# Nanobody design against an actinomycete oxidase-domain protein

The target was a pyridoxamine 5'-phosphate oxidase N-terminal domain-containing protein from Actinomycetes, or possibly one domain of it. The site spanned several strands, a helix and nearby loops, mixing charged side chains with hydrophobic ones.

Target sequence: MSRHGLDWDDPRLDGFWSQRRYATVTTLRRDGRPHTVPVAPVVDRTGRRVLILAAGSSQKVRNVEAAGGEARVTVCEIDGRHWVTVEGRAHVVRDPAVVADAERRYAERFRQPRVNPERVIVVVDVDRLLGTLGER

Starting nanobody (VHH): EVQLVESGGGLVQPGGSLRLSCAASGFSSGFVNMAWFRQAPGKEREFVAESRSFGGTNYGASVVGRFTMSRDDSKNTVYLQMNSLRAEDTAVYYCAAGYRSGGRSIFKYWGQGTLVTVSS

Co-folded model of the target and the binder:
Amino acid sequence: MSRHGLDWDDPRLDGFWSQRRYATVTTLRRDGRPHTVPVAPVVDRTGRRVLILAAGSSQKVRNVEAAGGEARVTVCEIDGRHWVTVEGRAHVVRDPAVVADAERRYAERFRQPRVNPERVIVVVDVDRLLGTLGER
Amino acid sequence: EVQLVESGGGLVQPGGSLRLSCAASGFSSGFVNMAWFRQAPGKEREFVAESRSFGGTNYGASVVGRFTMSRDDSKNTVYLQMNSLRAEDTAVYYCAAGYRSGGRSIFKYWGQGTLVTVSS
């Protein structure tokens, strides 16, 4: 069987993450049931992290905070036959300076985000990259 | 380009204090784990302190209670306040930056170091 592991240095990731697209994020509720919703992920390759802009009251934020700073999450980004999944551990950052920096990075990949005074950042420290990006 | 530049080292008497600074560029310090390490002549590099991006500061056993790490994200700078210095604190002090993976801190970026000499 082919292996789906990806290295952070794979040059095909440059093209993949430069395109605007939504992904799904999956977090776990307190009882272990999955919660999956769409997100617009921002990839920070220097920090090997994924940043997700979210409302502080959202269920995904509550799920991550309930897990105490090491919440297991996945983020799956799909483009037809090509896909990249992040498996990692997440926490929530509420510091306005961090939120503002994440908003600037969001604008680079997507568009200027709407003003949202309750915005927080779900930060996913990436343990593993998986996916299929076509021919090598 | 990620760069880390330490400053503030020097000669100090035992019992004295110094404050080290590490200026970061090429990334926002609020998004990475920052740490201080030190290396005395002829010894292996020793962990001093870590400030993780989601909070929590950890210290090495030899410095806990005497050293305090802090950050000023508006200046993209981290600090190490060193009090009650001892001769065994003499070392080159390095600033490091990295990320967490697999539940462990990994420090990929390093400064050039600043020398601290504690001598009577």

All structures and binding effects here were computed rather than measured, and may be mistaken. Numbering runs sequentially along each chain, without an antibody scheme. Each step mutated the template, meaning the best design so far, and was compared with it.

## The middle of CDR3

The first step, G102E in CDR3, was computed to be favorable and became the template. The starting nanobody could not be placed reliably on the target, whereas Glu102 lay against target Asp127 and made a backbone hydrogen bond to it. Both residues are acidic, so any benefit probably came from backbone contact or loop shape.

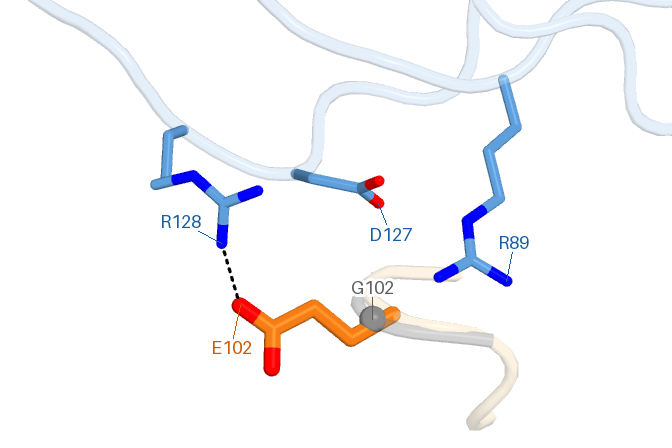
G102E near target Arg89, Asp127 and Arg128, with the old side chain gray, the new one orange and target residues blue. Throughout, dashed lines are the polar contacts of just the one model drawn; the text follows the consensus of the predictions, so the two can differ.

Next door, G103N was computed to be strongly unfavorable and was dropped. Gly103 had only grazed target Arg89, yet the variant had no dependable binding mode. The loop may have needed glycine's small size or backbone freedom.

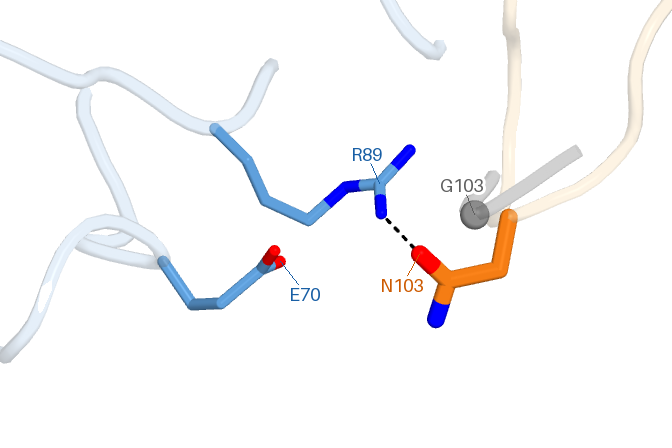
G103N with target Glu70 and Arg89.

## CDR1, CDR2 and the ends of CDR3

Pairing V32Y in CDR1 with F54N in CDR2 gave a strongly unfavorable computed result, leaving the template unchanged. Val32 had brushed target Arg49, and Phe54 had rested on target Gly69 and His91. The variant's placement was uncertain, perhaps through crowding at 32 or loss of the ring at 54.

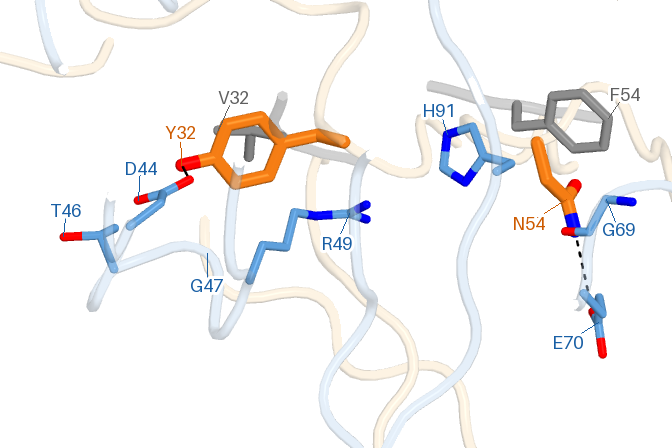
V32Y and F54N with target Arg49, Gly69, His91 and their neighbors.

G30Y in CDR1 with F54M was also computed to be strongly unfavorable and was discarded. Gly30 had been just within reach of target Val98, while flexible methionine replaced the flat ring against target His91. No reliable complex emerged, and either mutation could have been responsible.

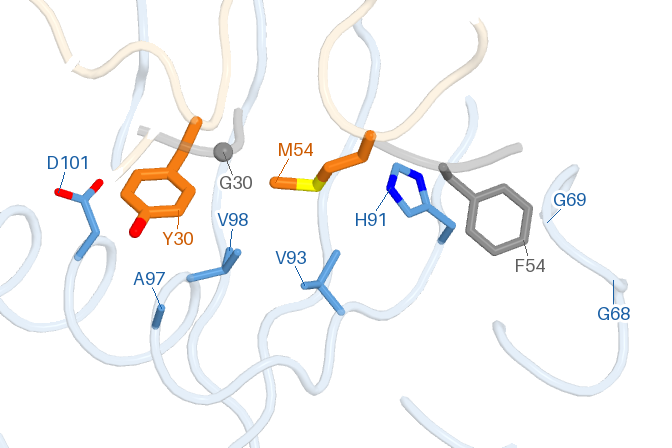
G30Y and F54M with target residues including Gly69, His91 and Val98.

F54Y with Y109F in CDR3 was computed to be roughly neutral, so the template stayed. Tyr54 kept the packing against target Gly69 and His91, and Phe109 kept that against target Thr46. The rings seemed to matter more than a hydroxyl at either position.

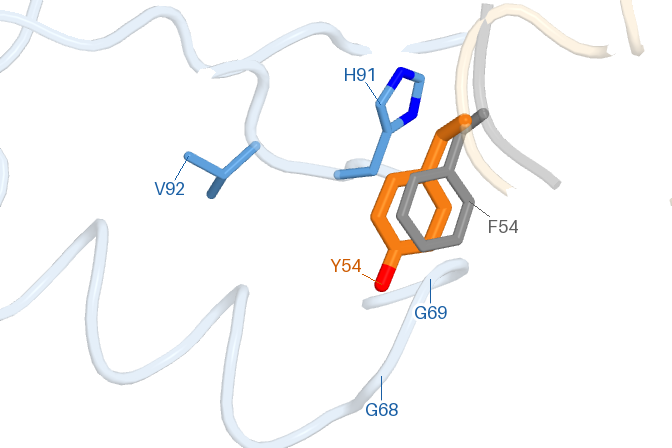
F54Y with target Gly68, Gly69, His91 and Val92.

The CDR3 mutation R100M was computed to be strongly unfavorable and was not kept. Arg100 had made only glancing contact with target Asp125 and Val126, too little to explain why the variant lacked a convincing placement. Its positive charge may have complemented the nearby acidic surface.

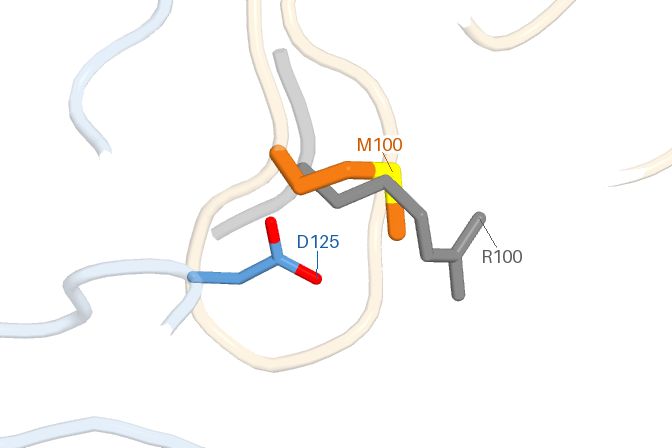
R100M beside target Asp125.

For S53K in CDR2 with Y99T in CDR3, the computed effect was strongly unfavorable, and both were dropped. Ser53 had lightly touched target Arg49 and His91. Tyr99 had covered target Gly47 and Arg48, hydrogen-bonding to the latter. The complex became uncertain, possibly because lysine repelled target Arg49 or because threonine lacked tyrosine's reach.

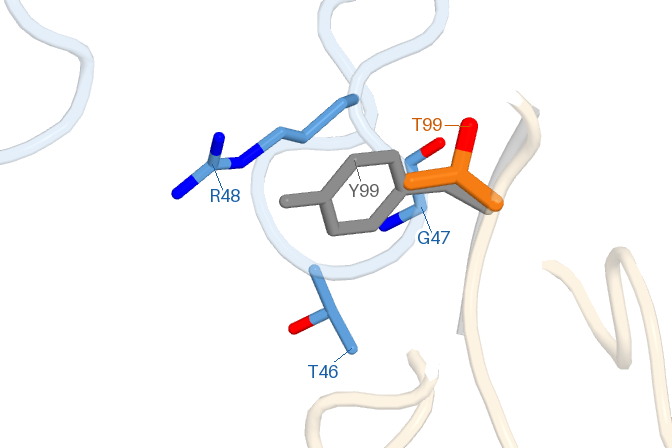
Y99T, laid onto the earlier design's pose, with target Thr46, Gly47 and Arg48.

## The target's helix and strands

S29T with F31W, both in CDR1, was computed to be favorable and was carried forward. Ser29 had grazed target Asp101, while Thr29 had no lasting contact. Phe31 had packed against target Arg49, Leu51, Val98, Asp101 and Val123. Trp31 kept the backbone hydrogen bond to Arg49, nestled against Leu51, Val98, Asp101 and Ala102, and added a hydrogen bond to Asp101.

Tryptophan offers a broad ring and an NH donor, which plausibly suited this partly acidic patch, though its effect was not isolated. Elsewhere, binder Asn33 and Ser53 gained hydrogen bonds to target Arg49, and binder Val32 met target Thr46. Binder Ser28 lost its hydrogen bond to target Asp101, and binder Phe54 its packing on target His91.

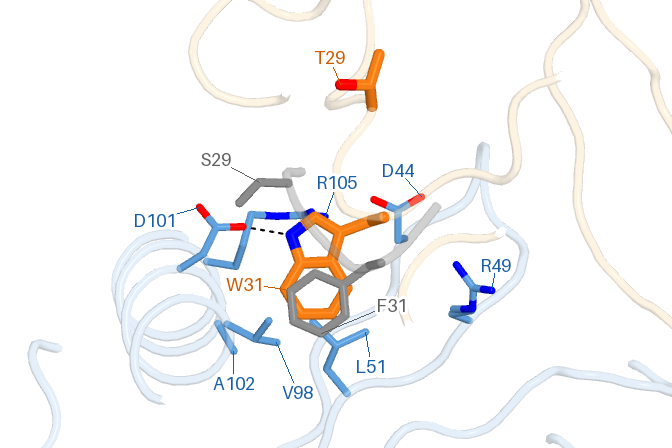
S29T and F31W with target residues including Arg49, Leu51, Val98 and Asp101.

In CDR3, S101P was computed to be favorable and joined the template. Like serine, proline only skimmed target Val126 and Asp127, so its own contacts did not explain the gain; it may have stiffened the loop in a useful shape. Binder Val32 gained packing on target Gly47, while binder Ser53 lost its bond to target Arg49.

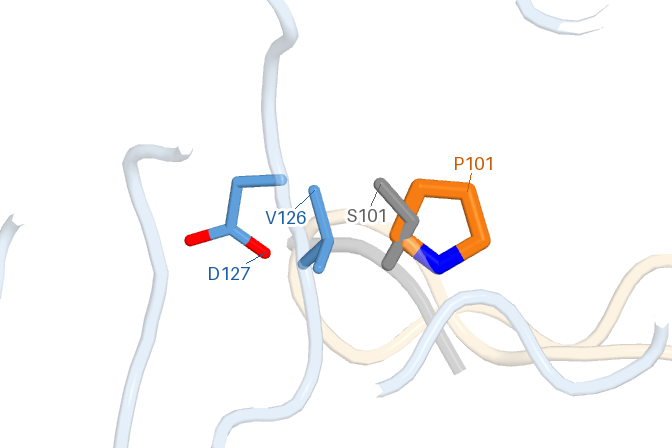
S101P with target Val126 and Asp127.

Combining F27M in CDR1 with Y99N was computed to be strongly unfavorable, and neither was retained. Phe27 had leaned on target Thr46, and Tyr99 on target Gly47 and Arg48. Removing both rings from this turn may explain why the variant could not be positioned with confidence.

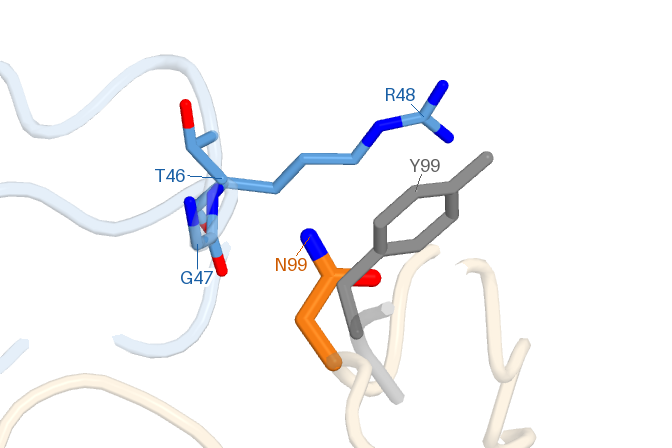
Y99N with target Thr46, Gly47 and Arg48.

The CDR1 pair S28K and G30R was computed to be strongly favorable and became the template. Ser28 had brushed target Asp44, Asp101 and Arg105, whereas Lys28 held no steady contact. Gly30 had by then lacked a stable partner, but Arg30 lay along target Val98 and formed a salt bridge with Asp101. Binder Ser53 regained its bond to target Arg49, and binder Trp31 lost its bond to target Asp101. The salt bridge was a plausible source of the gain, although Lys28 may have contributed.

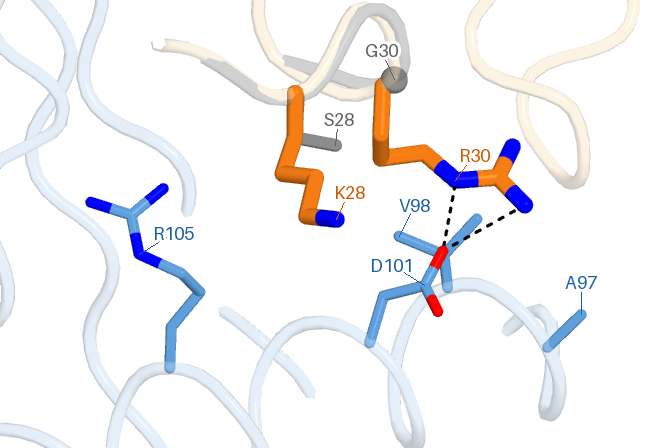
S28K and G30R with target Ala97, Val98, Asp101 and Arg105.

## Around target Thr46 and Arg48

G103R with K108R, both in CDR3, was computed to be strongly unfavorable and was set aside. Gly103 had sat at the edge of target Arg89, and Lys108 had formed a salt bridge with target Asp9 while close to the like-charged target Arg48. The variant had no trustworthy placement. Losing glycine fitted the G103N result, but a bulkier cation at 108 could also have hurt.

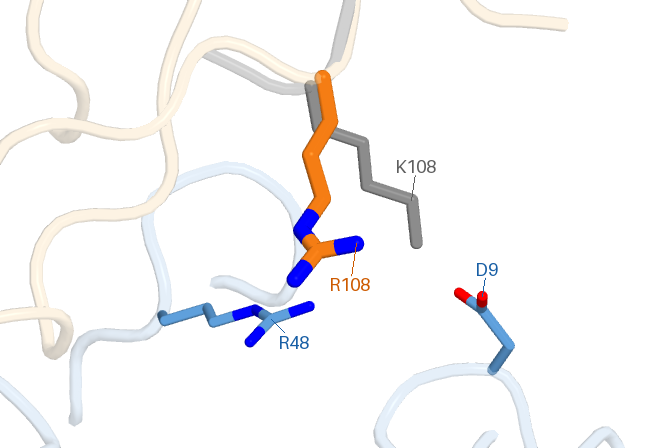
K108R, laid onto the earlier design's pose, with target Asp9 and Arg48.

The step combining V32P and Y99D had a strongly unfavorable computed outcome, and the template stood. Val32 had packed against target Thr46 and Gly47, and Tyr99 against target Gly47 and Arg48. Although aspartate can pair with arginine, no clear binding mode remained. Proline may have distorted CDR1, or the ring at 99 may have been missed.

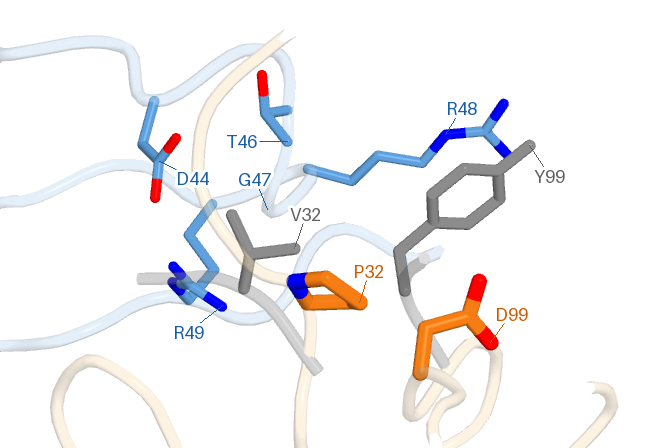
V32P and Y99D with target Asp44 and Thr46 through Arg49.

On its own, Y109L was computed to be strongly unfavorable and was rejected. Tyr109 had rested on target Thr46, but Leu109 made no persistent contact, and binder Val32 lost its packing on target Gly47. Since phenylalanine had been tolerated, this position appeared to need aromatic shape beyond simple hydrophobicity.

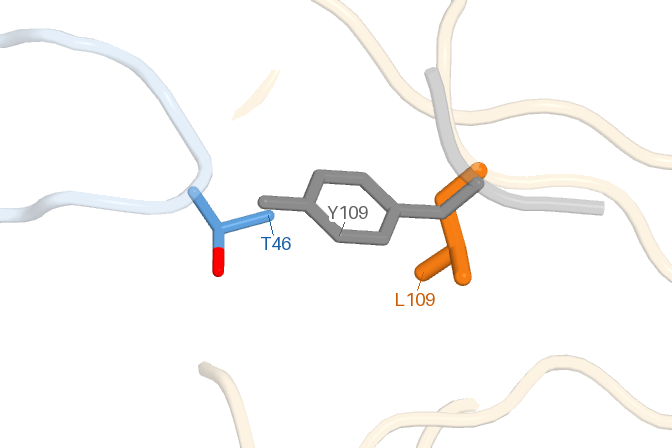
Y109L beside target Thr46.

W31N with Y109N was likewise computed to be strongly unfavorable and was dropped. Trp31 had contacted target Asp44, Leu51, Val98, Asp101 and Ala102, and Tyr109 target Thr46. The variant's position was unresolved, probably because small polar amides could not replace that packing.

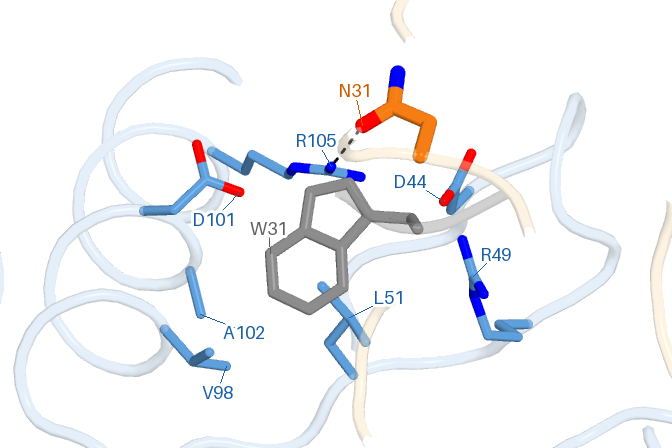
W31N with target residues including Asp44, Leu51, Val98 and Asp101.

## Around target Asp127

P101H was computed to be unfavorable, so proline stayed. Where Pro101 had skimmed target Arg89, Val126 and Asp127, His101 packed against Asp127 and hydrogen-bonded to its backbone. However, binder Arg100 lost its backbone hydrogen bond to target Arg89. The added contact may have come at the expense of loop shape.

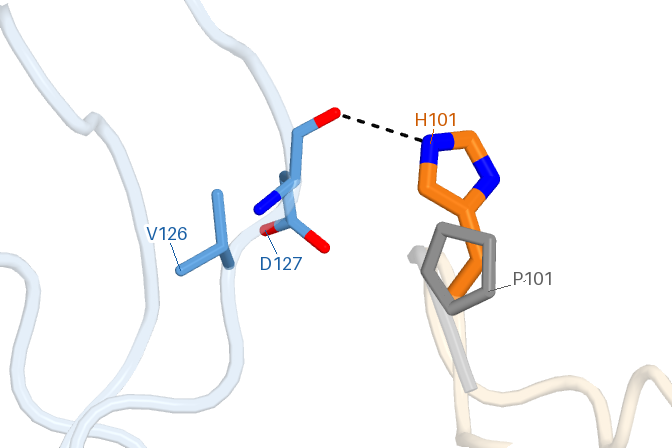
P101H with target Val126 and Asp127.

## The whole interface

The best design carried S28K, S29T, G30R, F31W, S101P and G102E. It was computed to be far more favorable than the start, with a confidently predicted interface.

Final sequence: EVQLVESGGGLVQPGGSLRLSCAASGFKTRWVNMAWFRQAPGKEREFVAESRSFGGTNYGASVVGRFTMSRDDSKNTVYLQMNSLRAEDTAVYYCAAGYRPEGRSIFKYWGQGTLVTVSS

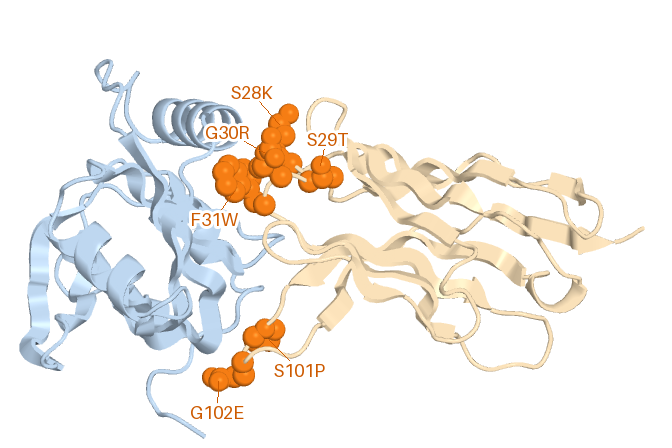
The final complex, with the target pale blue, the binder pale orange and side chains that differ from the start as orange spheres.

In CDR1, the predictions favored tryptophan at 31 against target Leu51 and the helix, and arginine at 30 paired with target Asp101, although each arrived with a second mutation. Around target Thr46 to Arg48, they favored binder aromatics at 27, 99 and 109, with valine at 32. Binder Asn33 and Ser53 supplied small polar partners for target Arg49, and binder Lys108 paired with target Asp9. An aromatic suited binder position 54, where phenylalanine ended up against target Arg49, His91, Val93, Val98 and Val123.

In CDR3, the predictions favored Arg100, Pro101, Glu102 and Gly103, a stretch making backbone hydrogen bonds to target Arg89 and Asp127. They argued against replacing Gly103, neutralizing Arg100, exchanging Pro101 for histidine, or trading interface rings for nonaromatic side chains, though only at 109 was ring loss tested alone.